The binder covered a surface made mostly of β-strands, bordered by loops and a short helical stretch, on a DUF5666 domain-containing protein from Flavilitoribacter nigricans. All structures and effects described here were predicted computationally, and nothing was measured. The binder was a 121-residue nanobody, numbered sequentially along its chain.

Target sequence: MSMTRLLAALGLFMLTLNACSAPEKAPDHFIKGTVEGIQNGKDGYTAKIKTEDNETYFVTVSTANLSDPTQYKAVEIGSVIEVQGDEWTMGEDKQITVRQMK

Starting nanobody: QVQLVESGGGLVQAGGSLRLSCAASGYTISTADMGWFRQAPGKEREGVAAMLAGGGFILYADSVKGRFTISRDKGKNTVYLQMDSLKPEDTATYYCAAQERYSTRSSWRHWGQGTQVTVSS

Computed backbone of the complex, before any changes:
Amino acid sequence: MSMTRLLAALGLFMLTLNACSAPEKAPDHFIKGTVEGIQNGKDGYTAKIKTEDNETYFVTVSTANLSDPTQYKAVEIGSVIEVQGDEWTMGEDKQITVRQMK
Amino acid sequence: QVQLVESGGGLVQAGGSLRLSCAASGYTISTADMGWFRQAPGKEREGVAAMLAGGGFILYADSVKGRFTISRDKGKNTVYLQMDSLKPEDTATYYCAAQERYSTRSSWRHWGQGTQVTVSS
């Protein structure tokens, strides 16, 4: 009786661990920040955003790069946005090529 | 199979110029985000120039603005990096990279093998 219940608990625990540690790529992480600056481009914009943790990102939003172009929306200084995309570095600046936005 | 092949690296005196080329095969550059990255020994790889959103956005690292120019030739499926007024600090291995649109995977996925640029004083 106790062995069967112990095995079931271990099985459930292992399942939750597996769900939390995806083997290839973690689920998409949205980064939330307040827009402090905007640089308009031909088909969108790059926004400088500040997170609650005081991290700065430069996020580039374009209908050409969004997985769903209908998610595109303009922003203004002071907007709070949530974005997910490809993170990379240009010089010392953290960049996001936005694939999804809320 | 996607391949990116860099060429045009070499040894040049400070103040000189080089033009790097990145020929793409198995991949259409007009529908991709393309970038040039560099890595010096003992340093992290950094982006130096990028052409995003099908050419709608061109970005440069502050350290190369006004000296480097990214461009492309759609007919040759090739991306270029014109490097002028080269400094010893520009010495690095330079990589061409491509980032797929409509992908849930993080960061730049396709990379060339690199071409060495060495700037002597």
């Amino acid at each position: 009786m106790s062995m069967t219940r112990l095995l079931a608990a271990l099985g459930l625990f292992m399942l939750t661990l597996n769900a939390c540690s995806a083997p290839e790529k973690a689920p998409d992480h949205f980064i939330k920040g307040t827009v402090e600056g905007i640089q308009n481009g031909k088909d969108g914009y790059t926004a400088k955003i500040k997170t609650e943790d005081n991290e700065t990102y430069f996020v580039t939003v374009s209908t050409a790069n969004l997985s769903d172009p209908t998610q595109y929306k303009a922003v203004e200084i002071g907007s709070v946005i949530e974005v997910q995309g490809d993170e990379w570095t240009m010089g010392e600046d953290k960049q996001i090529t936005v694939r999804q936005m809320k | 199979q996607v391949q990116l092949v860099e060429s045009g690296g070499g040894l040049v005196q400070a103040g000189g110029s080089l033009r790097l080329s990145c020929a793409a095969s198995g991949y259409t550059i007009s529908t991709a985000d393309m970038g040039w990255f560099r890595q010096a020994p003992g340093k992290e790889r950094e982006g130096v120039a990028a052409m995003l959103a099908g050419g709608g956005f061109i970005l440069y690292a502050d350290s190369v603005k006004g000296r480097f120019t990214i461009s492309r030739d759609k007919g040759k499926n090739t991306v270029y990096l014109q490097m002028d007024s080269l400094k010893p600090e520009d010495t690095a291995t330079y990589y061409c990279a491509a980032q797929e649109r409509y992908s849930t995977r993080s960061s730049w996925r396709h990379w060339g093998q690199g071409t060495q640029v060495t700037v002597s004083s």

Each round altered the reference, the best design up to that point, and was compared with it. Substitutions always refer to the binder.

Round 1 compared D33→L + F57→Y with the starting design, and the predicted advantage went to the reference. In CDR1, D33 had formed a salt bridge with target R99, which leucine cannot do. In CDR2, F57 had rested on target G41, G44, Y45 and T60. The variant could not be placed reliably, and neither substitution could be blamed alone.

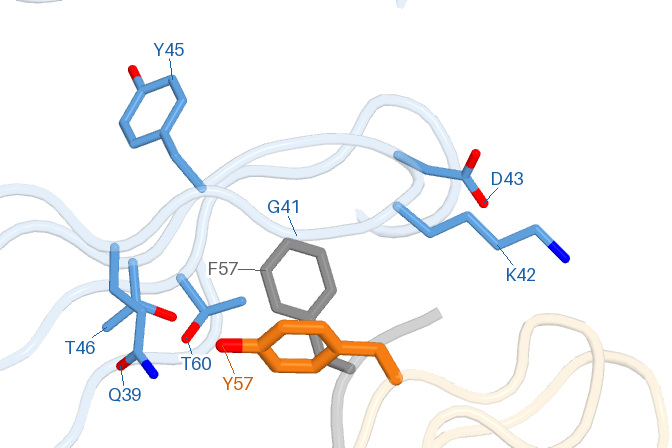
F57→Y overlaid on the earlier pose near target G41, Y45 and T60, with the old side chain gray, the new one orange and target residues blue. Each close-up shows one of several predicted models, with close polar atoms joined by dashes; the discussion ignores those that don't recur across predictions.

With L59→Y + E100→Y in round 2, predicted binding deteriorated. L59 in CDR2 had lain against target W88 and M90, and E100 in CDR3 had made a backbone hydrogen bond with target R99. The variant's position was too uncertain to assign new contacts.

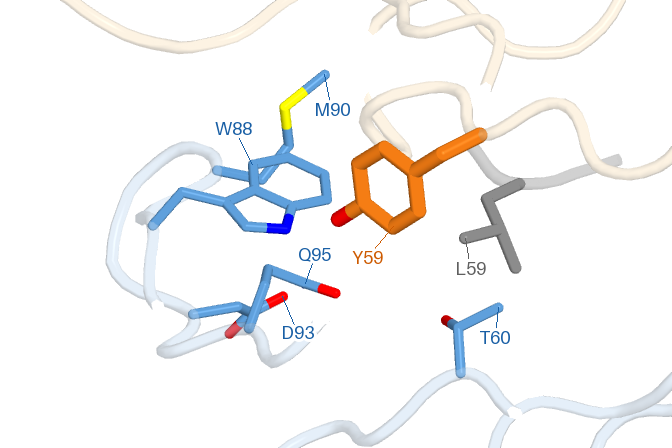
L59→Y near target T60, W88 and M90.

Carrying E100→Y + T104→S in round 3, the binder formed a weaker modelled interaction than the reference. T104 in CDR3 had only grazed target K25 and Q84. Losing an acid near target R99 may have mattered more, but no dependable pose emerged to support this.

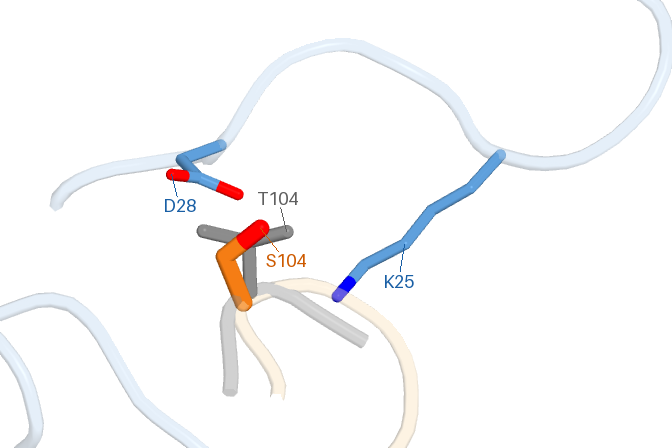
T104→S overlaid on the earlier pose near target K25 and D28.

Applied alone in round 4, L59→Y was predicted to disfavor binding. The docking was again uncertain. A larger, hydroxyl-bearing ring may not fit where leucine met target W88 and M90, which could also account for round 2.

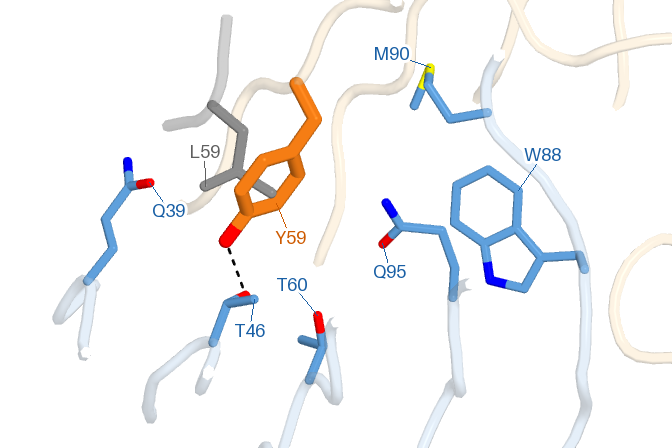
L59→Y near target T46, W88 and M90.

For the Y102→Q variant of round 5, predicted binding stayed about the same. Both residues only brushed the target around L66 and R99, suggesting that this CDR3 position contributed little. Binder A50 and L59 lost contact with target W88 at no evident cost. The starting design remained the reference.

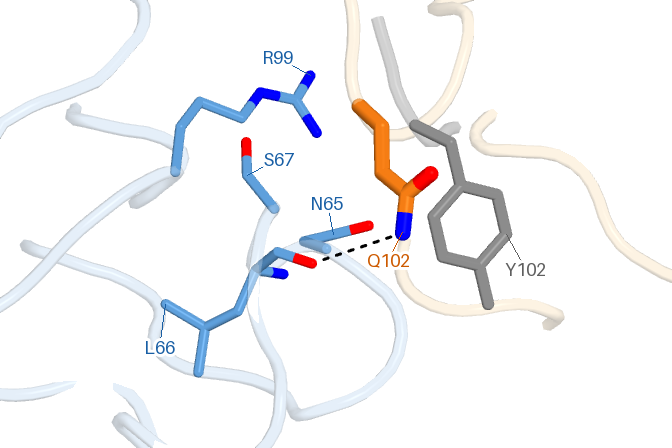
Y102→Q near target N65, L66 and R99, with the old binder overlaid on the new pose.

When F57→I + R105→Y entered the binder in round 6, predicted affinity rose. The branched isoleucine kept target G41 and Y45, exchanging G44 and T60 for T46. In CDR3, R105 had lain against target K25, potentially an unfavorable pairing of positive charges, whereas tyrosine only skimmed target D86. The binder moved, its D33 gaining a hydrogen bond to target N65 while its A50 and L59 left W88. Both substitutions were carried forward.

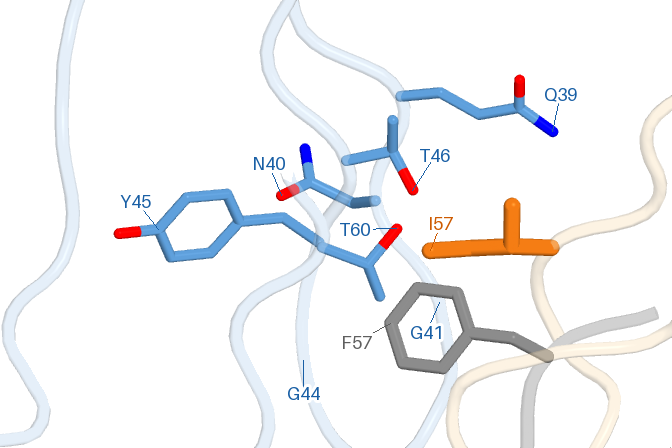
F57→I near target G41, Y45, T46 and T60.

Round 7 set S107→G against the new reference, and the predicted advantage went to the variant. This CDR3 serine had leaned on target D86. Glycine made a backbone hydrogen bond to it, and binder S106 gained a bond to the same acid. Removing the side chain probably let the loop approach more closely. The substitution was kept.

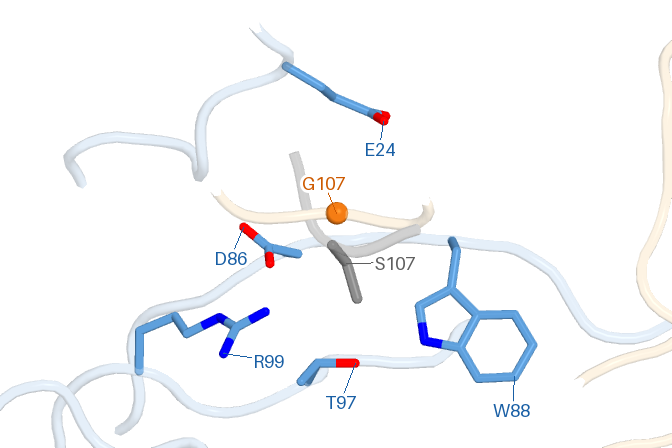
S107→G near target D86, W88 and T97.

With Y102→R + S106→R in round 8, predicted binding was essentially unchanged. Position 102 lost its contact with target A64. Position 106 traded hydrogen bonds to target A26 and D86 for side-chain contact with both, and came close to the like-charged target R99. Binder G56 gained a backbone bond with target K42. Gains and losses may have cancelled, and the reference stood.

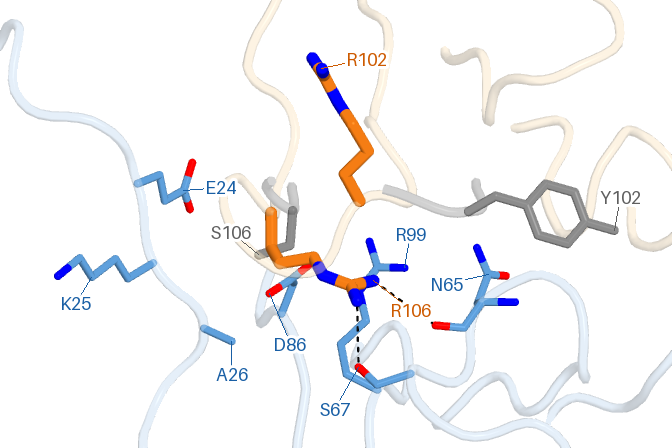
Y102→R + S106→R near target A26, N65, D86 and R99.

Carrying I58→R + S106→K in round 9, the binder formed a much weaker predicted interaction. In CDR2, I58 had scarcely reached target Q39, and arginine found no lasting partner. K106 left target D86 for a salt bridge and backbone bond with E24. The binder was displaced, losing the bond from its G107 to D86 and the packing of its Q99 against target T97. The new salt bridge apparently did not compensate.

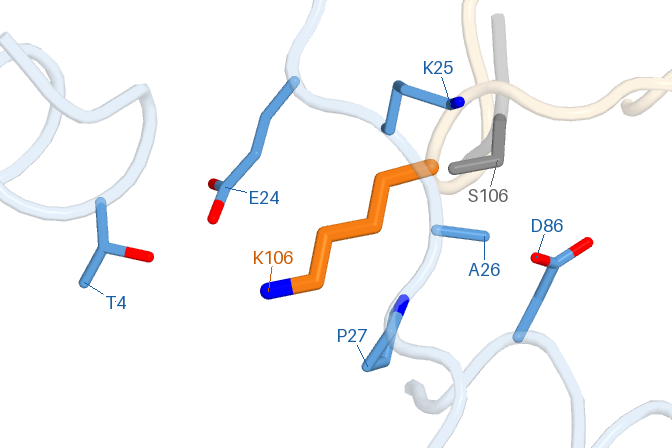
S106→K near target E24, P27 and D86, with the old binder overlaid on the new pose.

In round 10, the reversion I57→F was predicted to disfavor binding strongly. Phenylalanine gave up target N40 and T46 for G44, T60 and S62, and the binder repositioned, regaining contacts with target W88 and M90. These contacts did not explain the loss. The result did isolate a preference for isoleucine in this background, suggesting that it had contributed in round 6.

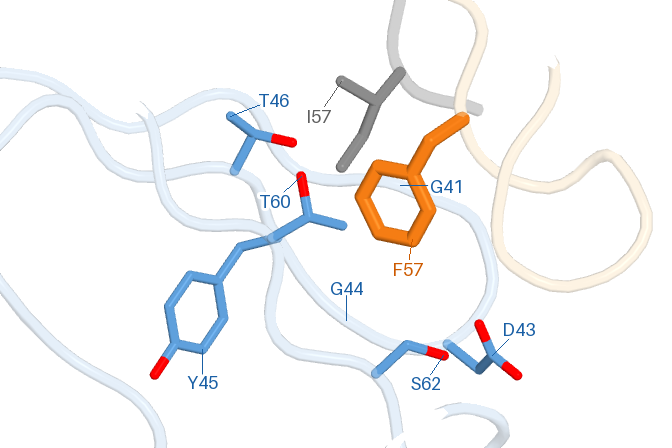
I57→F near target G44, Y45, T60 and S62.

For the A53→G + S106→R variant of round 11, predicted binding improved. In CDR2, A53 had hovered near target G41 to G44, whereas glycine made a backbone hydrogen bond to target N65. R106 lay along target A26 and D86 and bonded to the backbone of P27. As the binder resettled, its L52 reached target W88 and its G56 bonded with target K42. Both substitutions were retained, although their shares of the gain were unresolved.

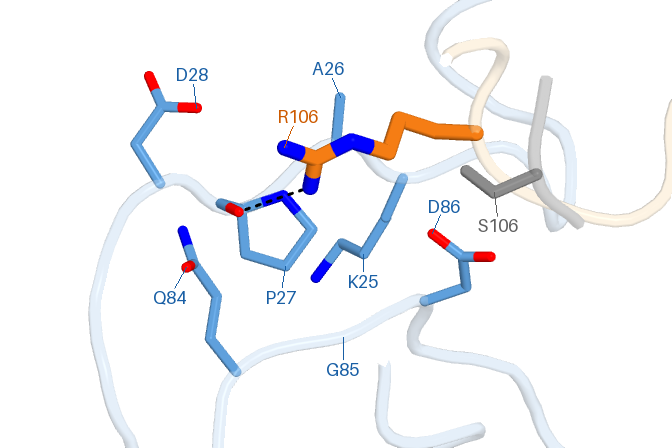
S106→R near target A26, P27 and D86.

When G56→V + G107→M were introduced in round 12, predicted affinity fell sharply. V56 in CDR2 lost the backbone bond with target K42. M107 touched target D86, W88 and T97 but lost the backbone bond to D86. Hydrogen bonds from binder Q99 and E100 to target T97 and R99, respectively, also disappeared. Side chains at these glycine sites may have obstructed close backbone approach.

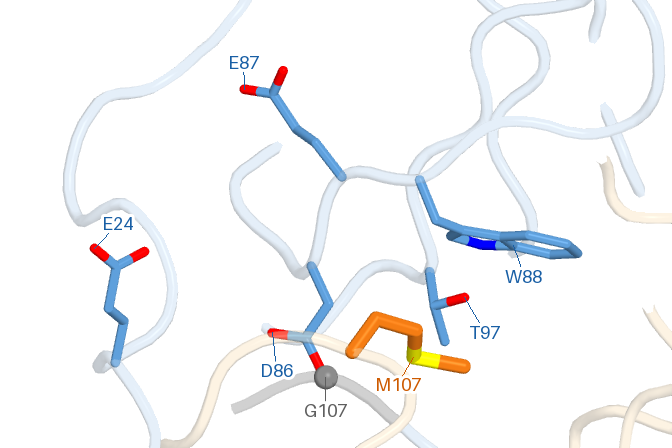
G107→M near target D86, W88 and T97.

Round 13 compared L52→I + G54→L with the reference, and the prediction favored the variant. I52 kept target T60 but released W88, which binder L59 picked up. G54 had merely skirted target A64, whereas leucine lay against both D43 and A64 and made a backbone bond to D43, plausibly filling unused space beside CDR2. Target N65 switched its hydrogen bond from binder G53 to R101. This variant became the reference.

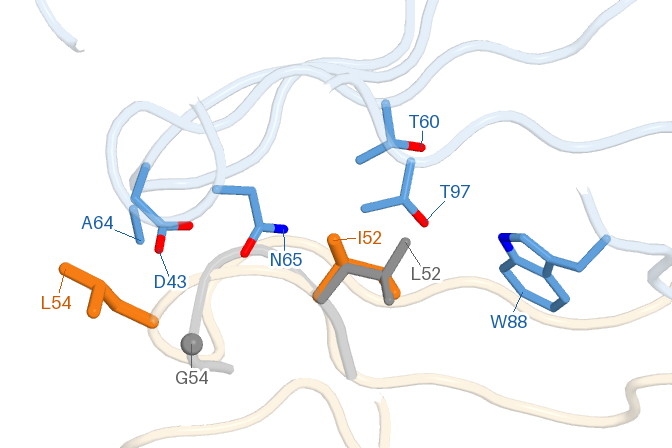
L52→I + G54→L near target D43, T60, A64 and W88.

With R106→S + G107→T in round 14, predicted binding deteriorated. R106 had by then formed a salt bridge with target D86, whereas serine touched only P23. T107 rested on D86 without glycine's backbone bond. Losing both polar links to this acid probably outweighed relief from the nearby positive charge of target R99.

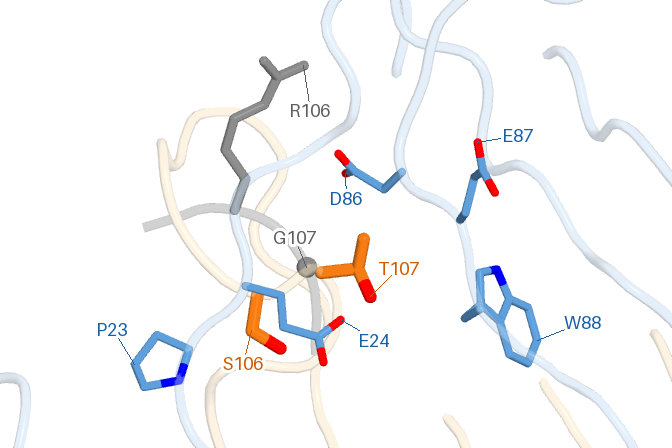
R106→S + G107→T near target P23 and D86, with the old binder overlaid on the new pose.

Carrying Y102→R alone in round 15, the binder roughly matched the reference in predicted affinity. Either side chain made only slight contact with target A64. The bond from binder R101 to target N65 vanished without apparent penalty, and the reference was unchanged.

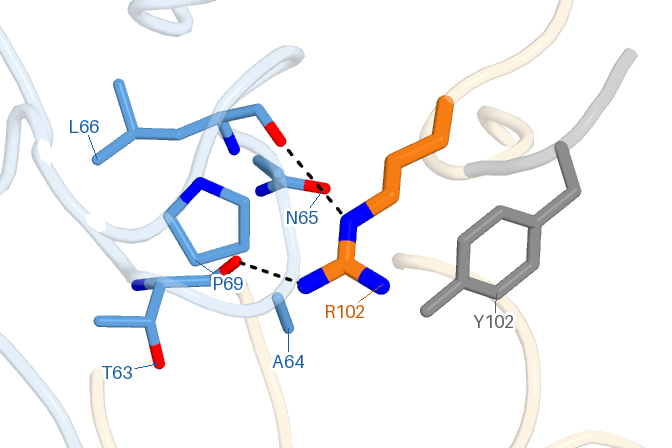
Y102→R near target A64 and N65, with the old binder overlaid on the new pose.

Applied in round 16, I52→L + Y102→R was about neutral for modelled binding and was not adopted. Leucine met target T60 as isoleucine had, and R102 bonded to the backbone of target T63 and L66. Binder L59 lost W88, and R101 again lost its bond to N65. The tolerance of either isomer at 52 suggested that L54 had supplied most of the gain in round 13.

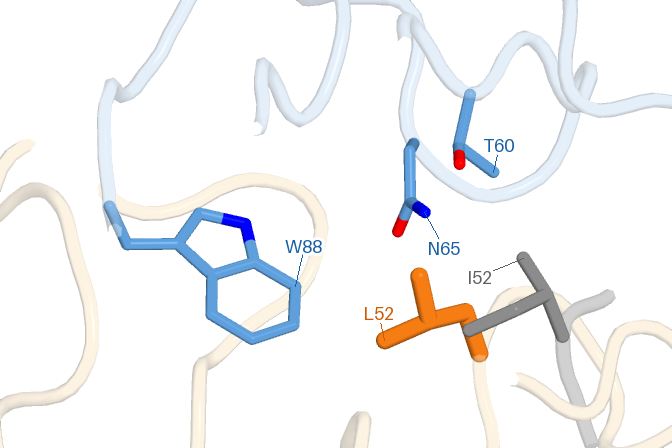
I52→L near target T60, N65 and W88.

For the W108→M variant of round 17, predicted binding deteriorated greatly. The CDR3 tryptophan had sat against target W88, and methionine made no persistent contact. Binder Q99 lost its hold on target T97, and G107 its bond to target D86. The broad indole ring therefore seemed to support neighboring interactions as well as its own.

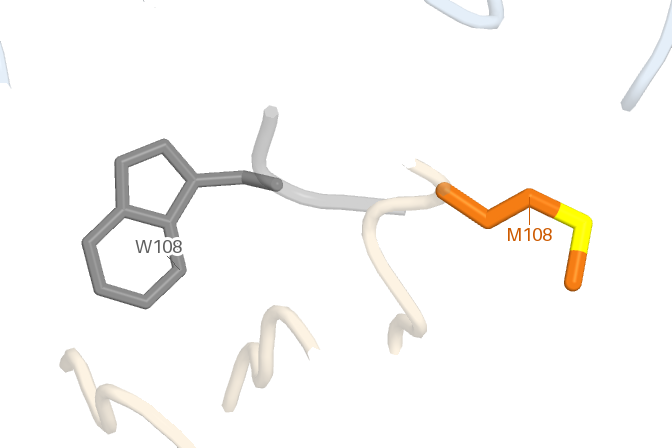
W108→M, with no target residue near enough to be drawn.

When R101→L + Y102→R were introduced in round 18, predicted affinity held. In CDR3, L101 kept target A64 but lost N65, while R102 drifted lightly over the surrounding surface. Binder L54 also lost its packing against target D43. This edge of the interface appeared tolerant, and the reference stayed.

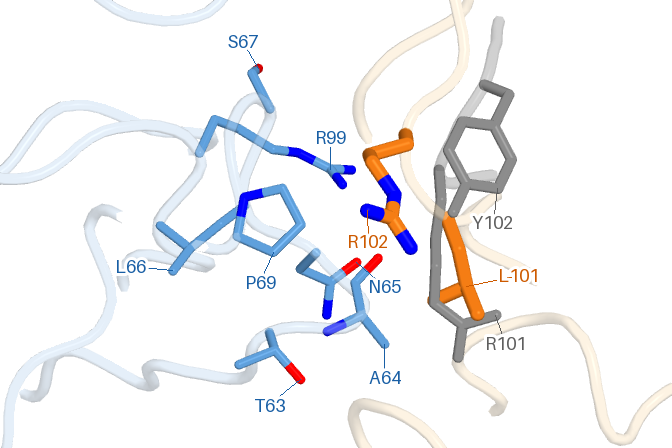
R101→L + Y102→R near target A64, N65 and R99.

Round 19 set G53→N + G56→P against the reference, which kept a large predicted advantage. N53, like glycine, only grazed target D43, S62 and A64. P56 lost the backbone bonds to target K42 and D43, binder L54 lost D43, and R101 lost its bond to target N65. Proline has no amide hydrogen and restricts the backbone, making it the likelier cause, though it was not tested alone.

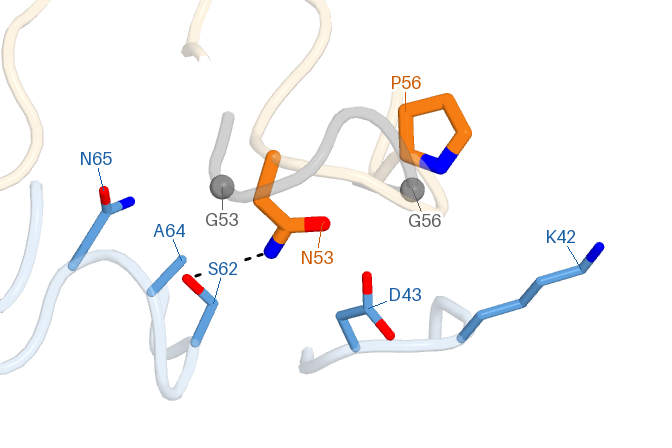
G53→N + G56→P near target K42, D43 and A64.

The best design was that of round 13, carrying L52→I + A53→G + G54→L + F57→I + R105→Y + S106→R + S107→G. Its interface was modelled with confidence, and its predicted binding was far better than the starting design's.

Final sequence: QVQLVESGGGLVQAGGSLRLSCAASGYTISTADMGWFRQAPGKEREGVAAMIGLGGIILYADSVKGRFTISRDKGKNTVYLQMDSLKPEDTATYYCAAQERYSTYRGWRHWGQGTQVTVSS

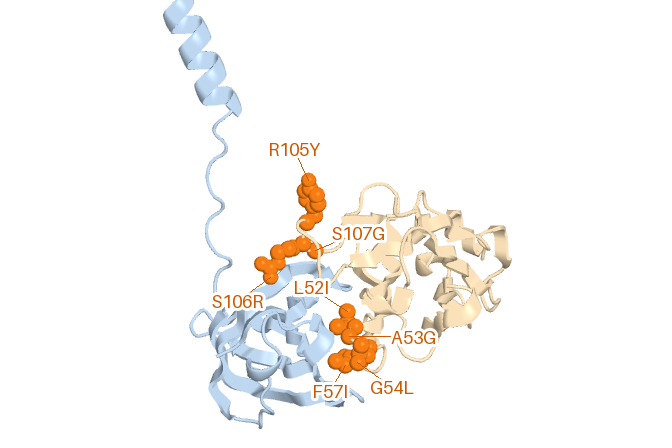
The final complex, with the target pale blue, the binder pale orange and side chains that differ from the start as orange spheres.

For this target, the predictions favored a hydrophobic cover over W88 and M90, supplied by binder W108, L59 and framework F37 and A61. Beside it, binder G47 paired with the backbone of target T89 and G91, and binder Q99 bonded to target T97. Target D86 was best met by glycine at 107, with arginine at 106 supplying a salt bridge. Along target K42 to G44, T60 and A64, the models favored glycine at 56 for backbone bonding, isoleucine at 57, and leucine at 54, with either leucine or isoleucine at 52. Positions 101 and 102 tolerated the changes tried. The predictions argued against aromatic residues at 57, tyrosine at 59 and methionine at 108, and, from paired substitutions, against replacing the glycines at 56 and 107.